# Recognition of a helical surface on aminoglycoside phosphotransferase

The starting design is an 85-residue minibinder that lays a three-stranded sheet and its N-terminal loop against a mostly helical surface of an actinomycete aminoglycoside phosphotransferase.

Target sequence: MYGVDASEQPQRMPHGYCNDTVHHDDAVIKRFTGPDAAARASTEVRALRAAFPTVPVPQVKAASDAEITCEFVPGVHGQDLIGPDTAARLLAECGRVLATIHAVPVAAVQAEPHPAGVLIHGDFGPQNMLFDKETLTVAAVLDWEWAHIGQPLEDLAWCEWIVRSHHADCVDALPHLYHGYGAPMPPWPRRQAAMLGKCRAMRQFGARRQDGSATVWQRRTAITQAWRE

Starting binder sequence: GKFKQPKIVVELNFKLDSGVSVTVLILESGDVAVDAFIDEGVDVDADEFADEVAEAVDEFVEENEVNEDQEDEVLEILEEIIEAI

The two are predicted to dock like this:
Amino acid sequence: MYGVDASEQPQRMPHGYCNDTVHHDDAVIKRFTGPDAAARASTEVRALRAAFPTVPVPQVKAASDAEITCEFVPGVHGQDLIGPDTAARLLAECGRVLATIHAVPVAAVQAEPHPAGVLIHGDFGPQNMLFDKETLTVAAVLDWEWAHIGQPLEDLAWCEWIVRSHHADCVDALPHLYHGYGAPMPPWPRRQAAMLGKCRAMRQFGARRQDGSATVWQRRTAITQAWRE
Amino acid sequence: GKFKQPKIVVELNFKLDSGVSVTVLILESGDVAVDAFIDEGVDVDADEFADEVAEAVDEFVEENEVNEDQEDEVLEILEEIIEAI
Repeated sequence: MYGVDASEQPQRMPHGYCNDTVHHDDAVIKRFTGPDAAARASTEVRALRAAFPTVPVPQVKAASDAEITCEFVPGVHGQDLIGPDTAARLLAECGRVLATIHAVPVAAVQAEPHPAGVLIHGDFGPQNMLFDKETLTVAAVLDWEWAHIGQPLEDLAWCEWIVRSHHADCVDALPHLYHGYGAPMPPWPRRQAAMLGKCRAMRQFGARRQDGSATVWQRRTAITQAWRE
Repeated sequence: GKFKQPKIVVELNFKLDSGVSVTVLILESGDVAVDAFIDEGVDVDADEFADEVAEAVDEFVEENEVNEDQEDEVLEILEEIIEAI
């Protein structure tokens, strides 16, 4: 989500998702667009507030219907750090932070009703995390608009999907994610089914956007079905 | 074997009048990958869907490097998807 640029001039961050992000002074303003924009913003605010400060997340400074202002957090996106030499350490760190996320009390996120499960980030992976480049520790977990109560495998498998899709030379390091998390890696069919479930959910959201993103996610679903462990 | 991202050599994307969206991928390996998705609340007639798919596939095969065996496999997979719908 955010870079290390602390410029006082408004700066439009790159976007490839439903939202626009602008860095101004020591804050970041995120404006939500597309279907359910106000609800997605509300979801993100609730998740950030429930996770802060136990999970490293930006502190919310202000929120409105479809706009959130957060403190700027310096760091390097994990997608720019992950590679064959770093993947084991980086994925283990992702796993440790994810265990912290899944330990956040559900009551802090959602007053009623209390479904079974844990807090799910909903788009978990190196692409949505800022790291301290020197220590490879997580400085912030970003982009909580898909947060919900669900099963841990949803986040773990999605992190695997990100690695397989965008960092294929790091796939052999995926067991380190599970080691850092503190749980065994489930069998491939369960992991693949969880990845497909998220792909299909994004496909459905894309159909409501009416901007061609449903076709992108349809293609990604077909590719994910073709994967072998 | 190390994981490798499948390489796609043919891609067909179409949305049928029935409301079904279909993606067909032909991989460099010769394998095919197919998925279909129906908007919420849409009822689909299986025979109508099969006819629409066959026509759409025929049109794209003529313009792409898709052999008869690959076309047959795509149609077989789509028949299985139709049965599951």

The binder's loop, including Phe3 and Pro6, gathers around target Trp227. Its strands cross the target helix bearing Gln218, Arg219 and Ala222, while binder Glu11 and Asp35 form salt bridges with target Arg219 and Arg203, respectively.

All structures here are predicted, and every verdict on binding is computed from their interfaces rather than measured. Each trial edits the reference, the best design so far, and edits are carried forward only when a variant takes over that role.

## Trial 1

F3Y, S18N and S21D are made together. Loop residue Phe3 nestles against target Arg164, Ala168, Val171 and Trp227, Ser18 has no lasting contact, and Ser21 on strand 2 shares a backbone hydrogen bond with target Gln218.

The variant is far less likely to bind, by the model. No reliable pose emerges, so the loss cannot be traced to one edit.

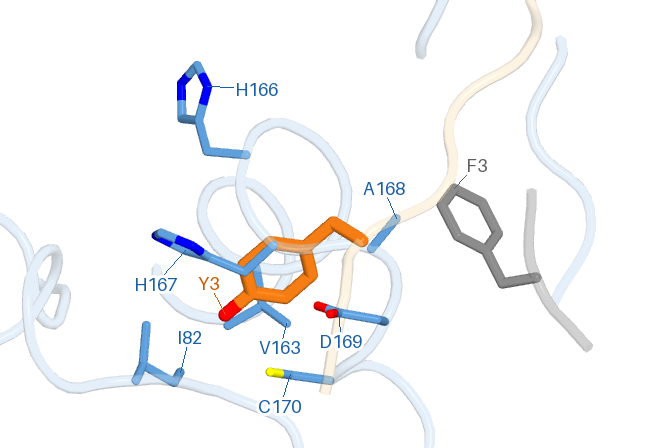
F3Y, overlaid on the earlier pose near target Val163, His167 and Ala168, with the old side chain gray, the new one orange and target residues blue. Here and below, any dashes link polar atoms that lie close in one sampled model; the text follows the consensus of the predictions, so the two can differ.

## Trial 2

L25M exchanges a branched side chain on strand 2 for an unbranched one. Leu25 lies against target Arg219, Ala222 and Ile223.

The edit is expected to reduce affinity. Methionine keeps the same partners, and binder Glu40 gains contact with target Arg208, so the contacts do not explain the decline. Ordering a more flexible side chain may carry a cost.

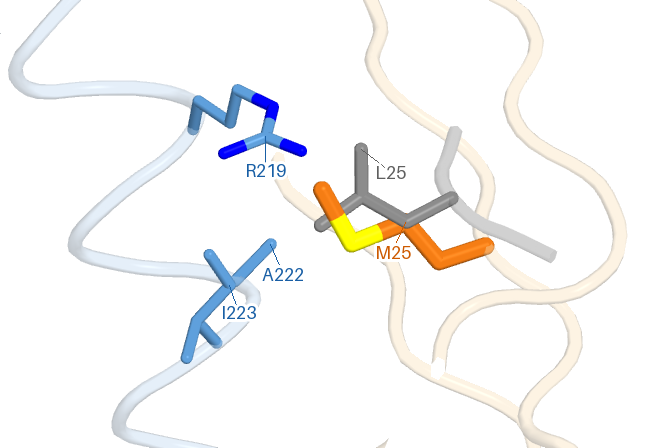
L25M beside target Arg219, Ala222 and Ile223.

## Trial 3

P6D puts an acid in the N-terminal loop, where Pro6 rests on target Trp227.

Affinity is expected to fall sharply, and the complex can no longer be placed with confidence. Proline probably both stiffens the loop and offers the indole ring a nonpolar face, and aspartate does neither.

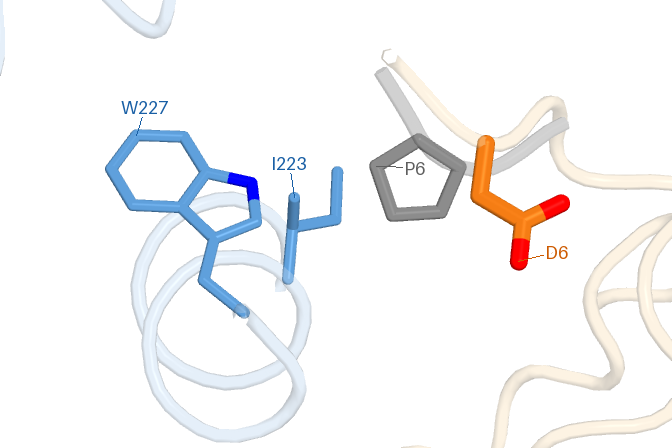
P6D with target Ile223 and Trp227.

## Trial 4

F3I and F37Y alter opposite ends of the interface. Phe3 occupies its niche by target Trp227, while Phe37 on strand 3 leans on target Arg203 and Gln204.

By the model, binding becomes much less likely. The pose is too uncertain to read. Isoleucine may fill the niche less well than a flat ring, but this trial cannot separate the edits.

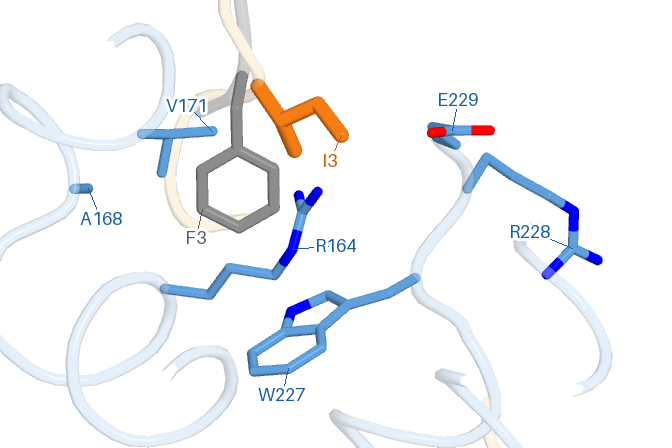
F3I among target Arg164, Ala168, Val171 and Trp227.

## Trial 5

T23L replaces a small polar residue on strand 2 with a larger nonpolar one. Thr23 touches target Gln218.

This edit is expected to enhance affinity, and the variant becomes the reference. Leu23 spans target Gln218 and Arg219, probably covering the hydrocarbon stems beneath their polar tips. Binder Asp35 gains a hydrogen bond to Gln218 and Phe37 reaches target Ala214, although Leu25 loses target Ile223.

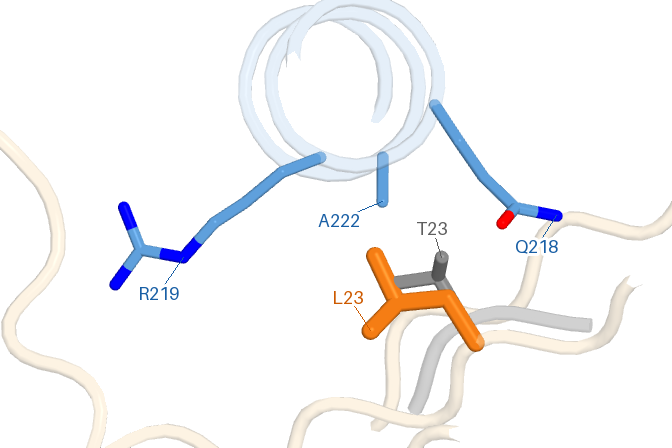
T23L near target Gln218, Arg219 and Ala222.

## Trial 6

S21N and L27F both lie on strand 2. Ser21 makes the backbone hydrogen bond with target Gln218, and Leu27 only grazes target Ala226.

The pair is more likely to bind, by the model, and both edits enter the reference. Asn21 preserves the bond, Phe27 settles onto Ala226, and binder Glu11 gains packing against target Arg219. A ring covering alanine's methyl group is a plausible benefit, though neither edit is tested alone.

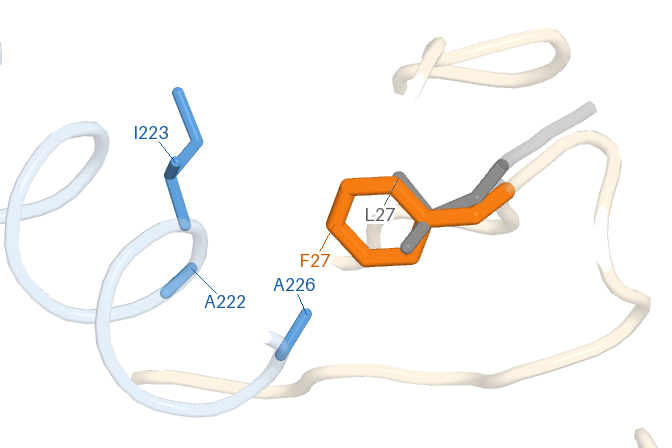
L27F with target Ala222, Ile223 and Ala226.

## Trial 7

F3Y is combined with F37I. Phe3 sits in its niche, and Phe37 now contacts target Arg203, Ala207, Ala214 and Gln218.

A large reduction in affinity is expected. Tyr3 hydrogen-bonds to target Trp227 instead of packing against it, and Ile37 misses Ala207. Lost nonpolar contact at either end could be responsible.

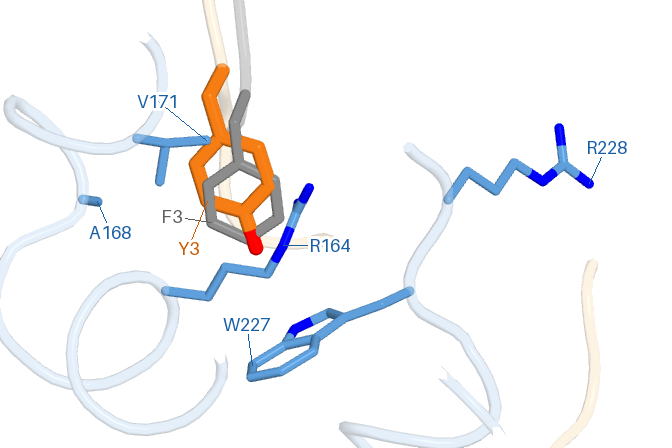
F3Y amid target Arg164, Ala168, Val171 and Trp227.

## Trial 8

P6Y and F27W introduce larger rings. In the reference, Pro6 touches target Ile223 and Trp227, and Phe27 covers target Ala226.

The model makes this variant far less likely to bind. Trp27 adds contact with Ile223, but Tyr6 finds no stable partner and binder Gln5 loses its hydrogen bond to Trp227. As in trial 3, removing proline may unsettle the loop, although tryptophan could share the blame.

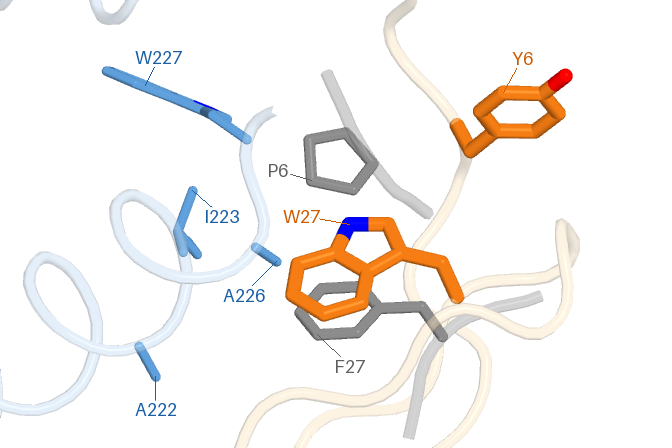
F27W and P6Y alongside target Ala222, Ile223, Ala226 and Trp227.

## Trial 9

F3L accompanies D35E. Phe3 fills the niche by target Trp227, while Asp35 on strand 3 pairs with target Arg203, bonds through the backbone with Gln218, and touches Gln218 and Thr221.

Together they are expected to reduce affinity greatly. Leu3 merely brushes target Val171, and binder Phe37 loses target Ala207. The longer Glu35 adds a salt bridge to target Arg200, which apparently cannot offset the vacated niche, though it may have costs of its own.

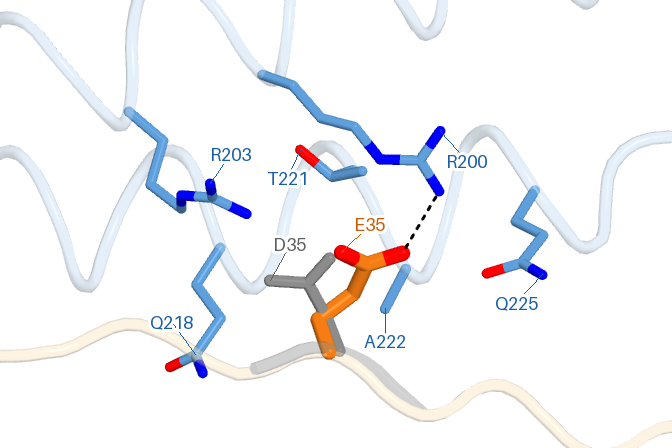
D35E with target Arg200, Arg203, Gln218 and Thr221.

## Trial 10

L23D places a carboxylate where Leu23 lies across target Gln218 and Arg219.

Binding is much less likely, by the model. Asp23 touches only Gln218 and forms no salt bridge with the arginine. Together with trial 5, this suggests that the position rewards nonpolar reach, despite the positive charge nearby.

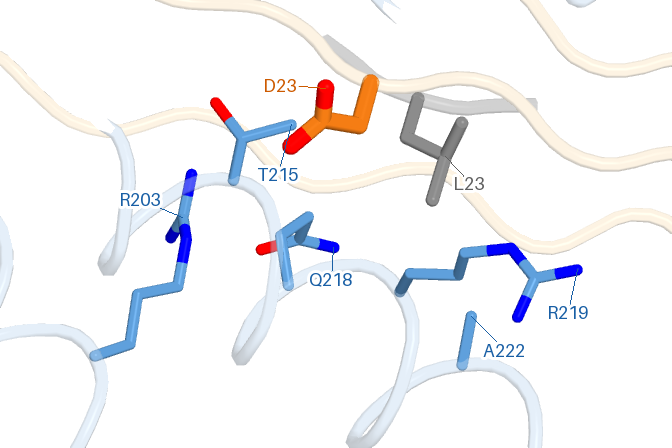
L23D near target Gln218, Arg219 and Ala222.

## Trial 11

F37Y adds a hydroxyl to the ring lying against target Arg203, Ala207, Ala214 and Gln218.

Affinity is expected to stay about the same, and the reference stands. Tyr37 keeps these partners except Ala207, so the site seems to tolerate the hydroxyl. This points toward F3I as the trouble in trial 4, although the reference then was different.

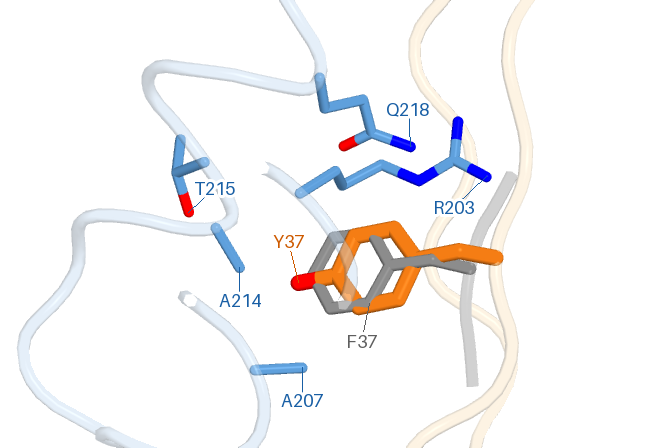
F37Y beside target Arg203, Ala207, Ala214 and Gln218.

## Trial 12

F3I, E11M and F37W come together. Phe3 and Phe37 hold their patches at either end, and Glu11 on strand 1 both touches and pairs with target Arg219.

The expected loss of affinity is large, and no dependable pose is found. Losing the Phe3 ring, removing a salt bridge and enlarging residue 37 could each contribute.

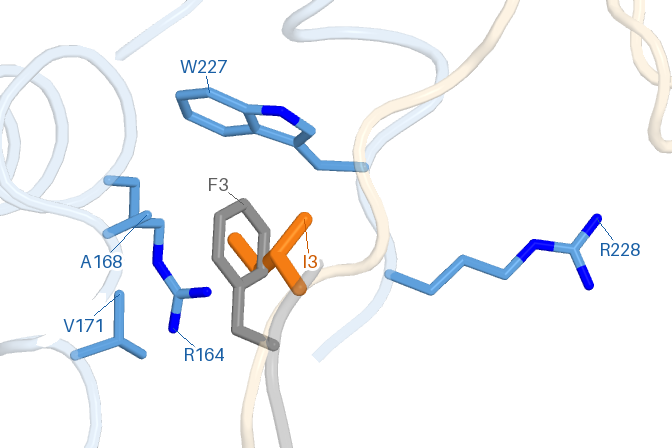
F3I by target Arg164, Ala168, Val171 and Trp227.

## Trial 13

I8L, E11A and N21F are combined. Loop residue Ile8 contacts target Ile223, Glu11 pairs with target Arg219, and Asn21 shares a backbone bond with target Gln218.

This design is far less likely to bind, by the model, and its placement is uncertain. Alanine cannot form the salt bridge, but both trials that remove Glu11 carry other edits, so its importance remains an inference.

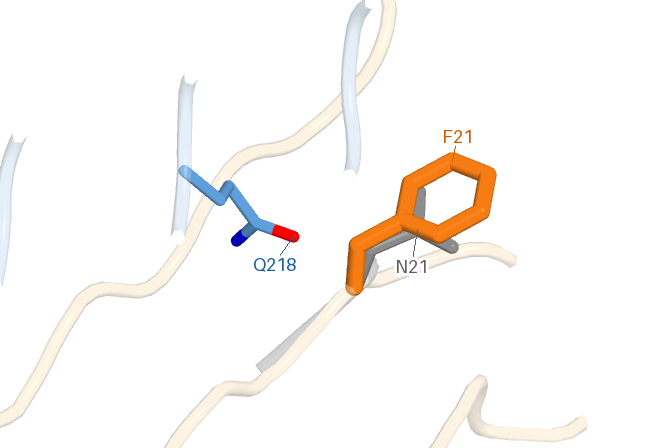
N21F next to target Gln218.

## Trial 14

G1S and E48Q are made with F37Y. Neither the terminal Gly1 nor Glu48 on helix 1 holds a steady target contact, while Phe37 lies on target Arg203, Ala207, Ala214 and Gln218.

The combination is expected to enhance affinity and becomes the reference. Tyr37 now retains Ala207 along with the other partners, while Ser1 and Gln48 stay clear of the target. Since F37Y alone is neutral, the other edits may help indirectly, but the contacts do not show how.

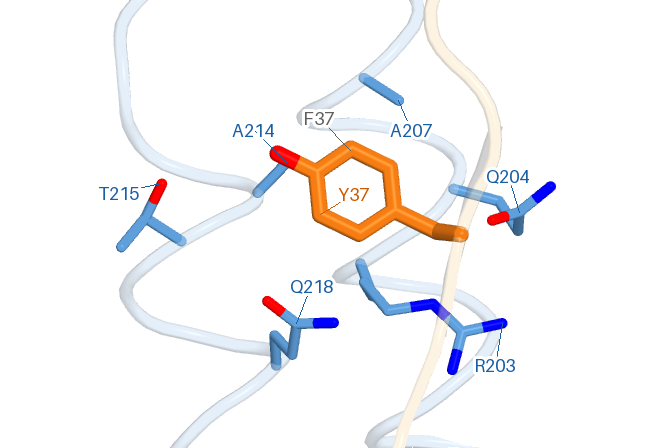
F37Y with target Arg203, Ala207, Ala214 and Gln218.

## Trial 15

A84D adds a charge on helix 2, where Ala84 has no persistent target contact.

By the model, binding is about as likely as before, and the edit is not kept. Asp84 also stays away from the target, which probably explains the indifference.

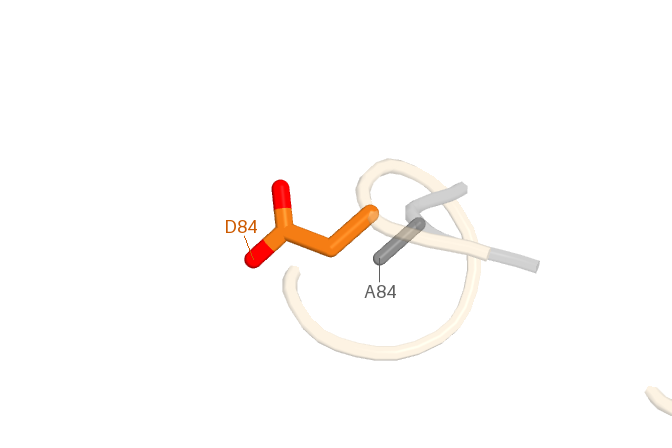
A84D, with no target residue close enough to draw.

## Trial 16

A33F enlarges a residue on strand 3. Ala33 meets target Ala222, one small side chain against another.

A reduction in affinity is expected. Phe33 still touches Ala222, and binder Pro6 and Phe27 gain contacts. However, Asn21 loses its bond with target Gln218, Leu25 leaves Ala222, and Asp35 leaves target Thr221. The bulky ring probably shifts the sheet on the helix.

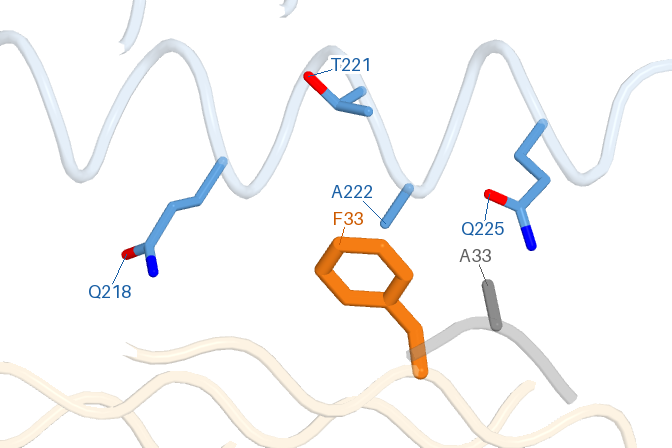
A33F among target Gln218, Thr221, Ala222 and Gln225.

## Trial 17

A33G is joined by D58S and I81L. Ala33 rests on target Ala222, whereas Asp58 and Ile81, on the binder's helices, have no steady target partner.

The variant is less likely to bind, by the model. Gly33 only skims target Ala222 and Gln225, and the helix positions remain out of contact. Binder Val34 gains a backbone bond with Gln225 and Phe27 reaches target Ile223, but Glu11 loses packing on target Arg219 and Asp35 loses a hydrogen bond to target Gln218. The missing methyl may loosen the fit.

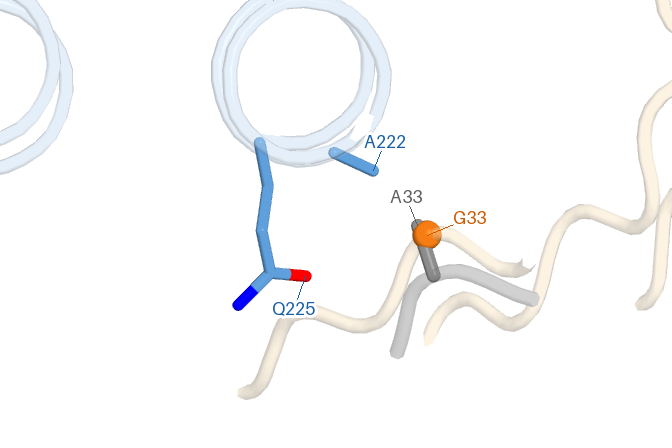
A33G facing target Ala222 and Gln225.

## Trial 18

A33G is paired with E79K and E83K, which reverse charges on helix 2. Ala33 contacts target Ala222, while neither glutamate engages the target.

These edits are expected to reduce affinity. The lysines find no partner, and Gly33 again makes only glancing contact. Binder Phe27 gains target Ile223, while Asp35 loses a hydrogen bond to target Gln218. The same pattern with different companions implicates glycine without isolating it.

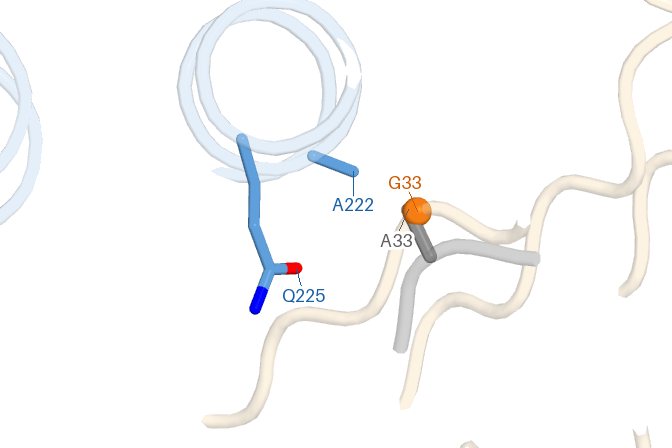
A33G opposite target Ala222 and Gln225.

## The final design

The best design overall comes from trial 14 and carries G1S, S21N, T23L, L27F, F37Y and E48Q. It is far more likely to bind than the start, by the model, and its interface is predicted with confidence.

Final binder sequence: SKFKQPKIVVELNFKLDSGVNVLVLIFESGDVAVDAYIDEGVDVDADQFADEVAEAVDEFVEENEVNEDQEDEVLEILEEIIEAI

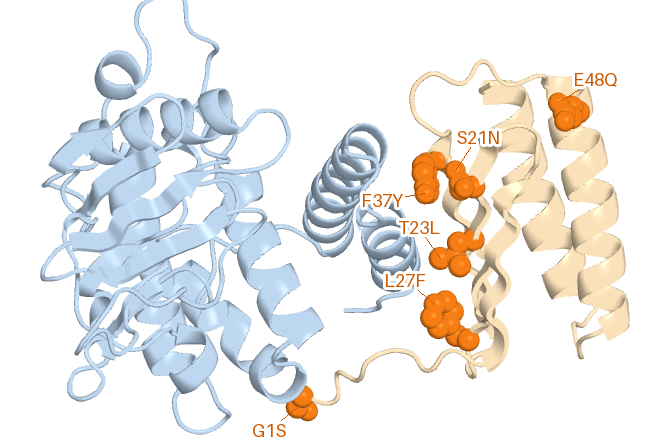
The final complex, with the target pale blue, the binder pale orange and side chains that differ from the start as orange spheres.

## What this target wants

The predictions favor nonpolar side chains fitted to the target's helices. Binder Phe3 and Pro6 appear to anchor the loop around target Trp227. Every variant that replaces either is far less likely to bind, by the model, although Phe3 is never changed alone.

On the sheet, they favor leucine at 23 over target Gln218 and Arg219, leucine at 25 and alanine at 33 against Ala222, and probably phenylalanine at 27 over Ala226. Position 37 accepts phenylalanine or tyrosine. Around this packing, binder Glu11, Asp31 and Asp35 pair with target Arg219, Arg228 and Arg203, respectively, and residues 21 and 35 share backbone bonds with target Gln218.

The predictions argue against aspartate at 6 or 23, methionine at 25, and a bulky ring or probably glycine at 33. They also caution against trading snug packing for an extra polar contact.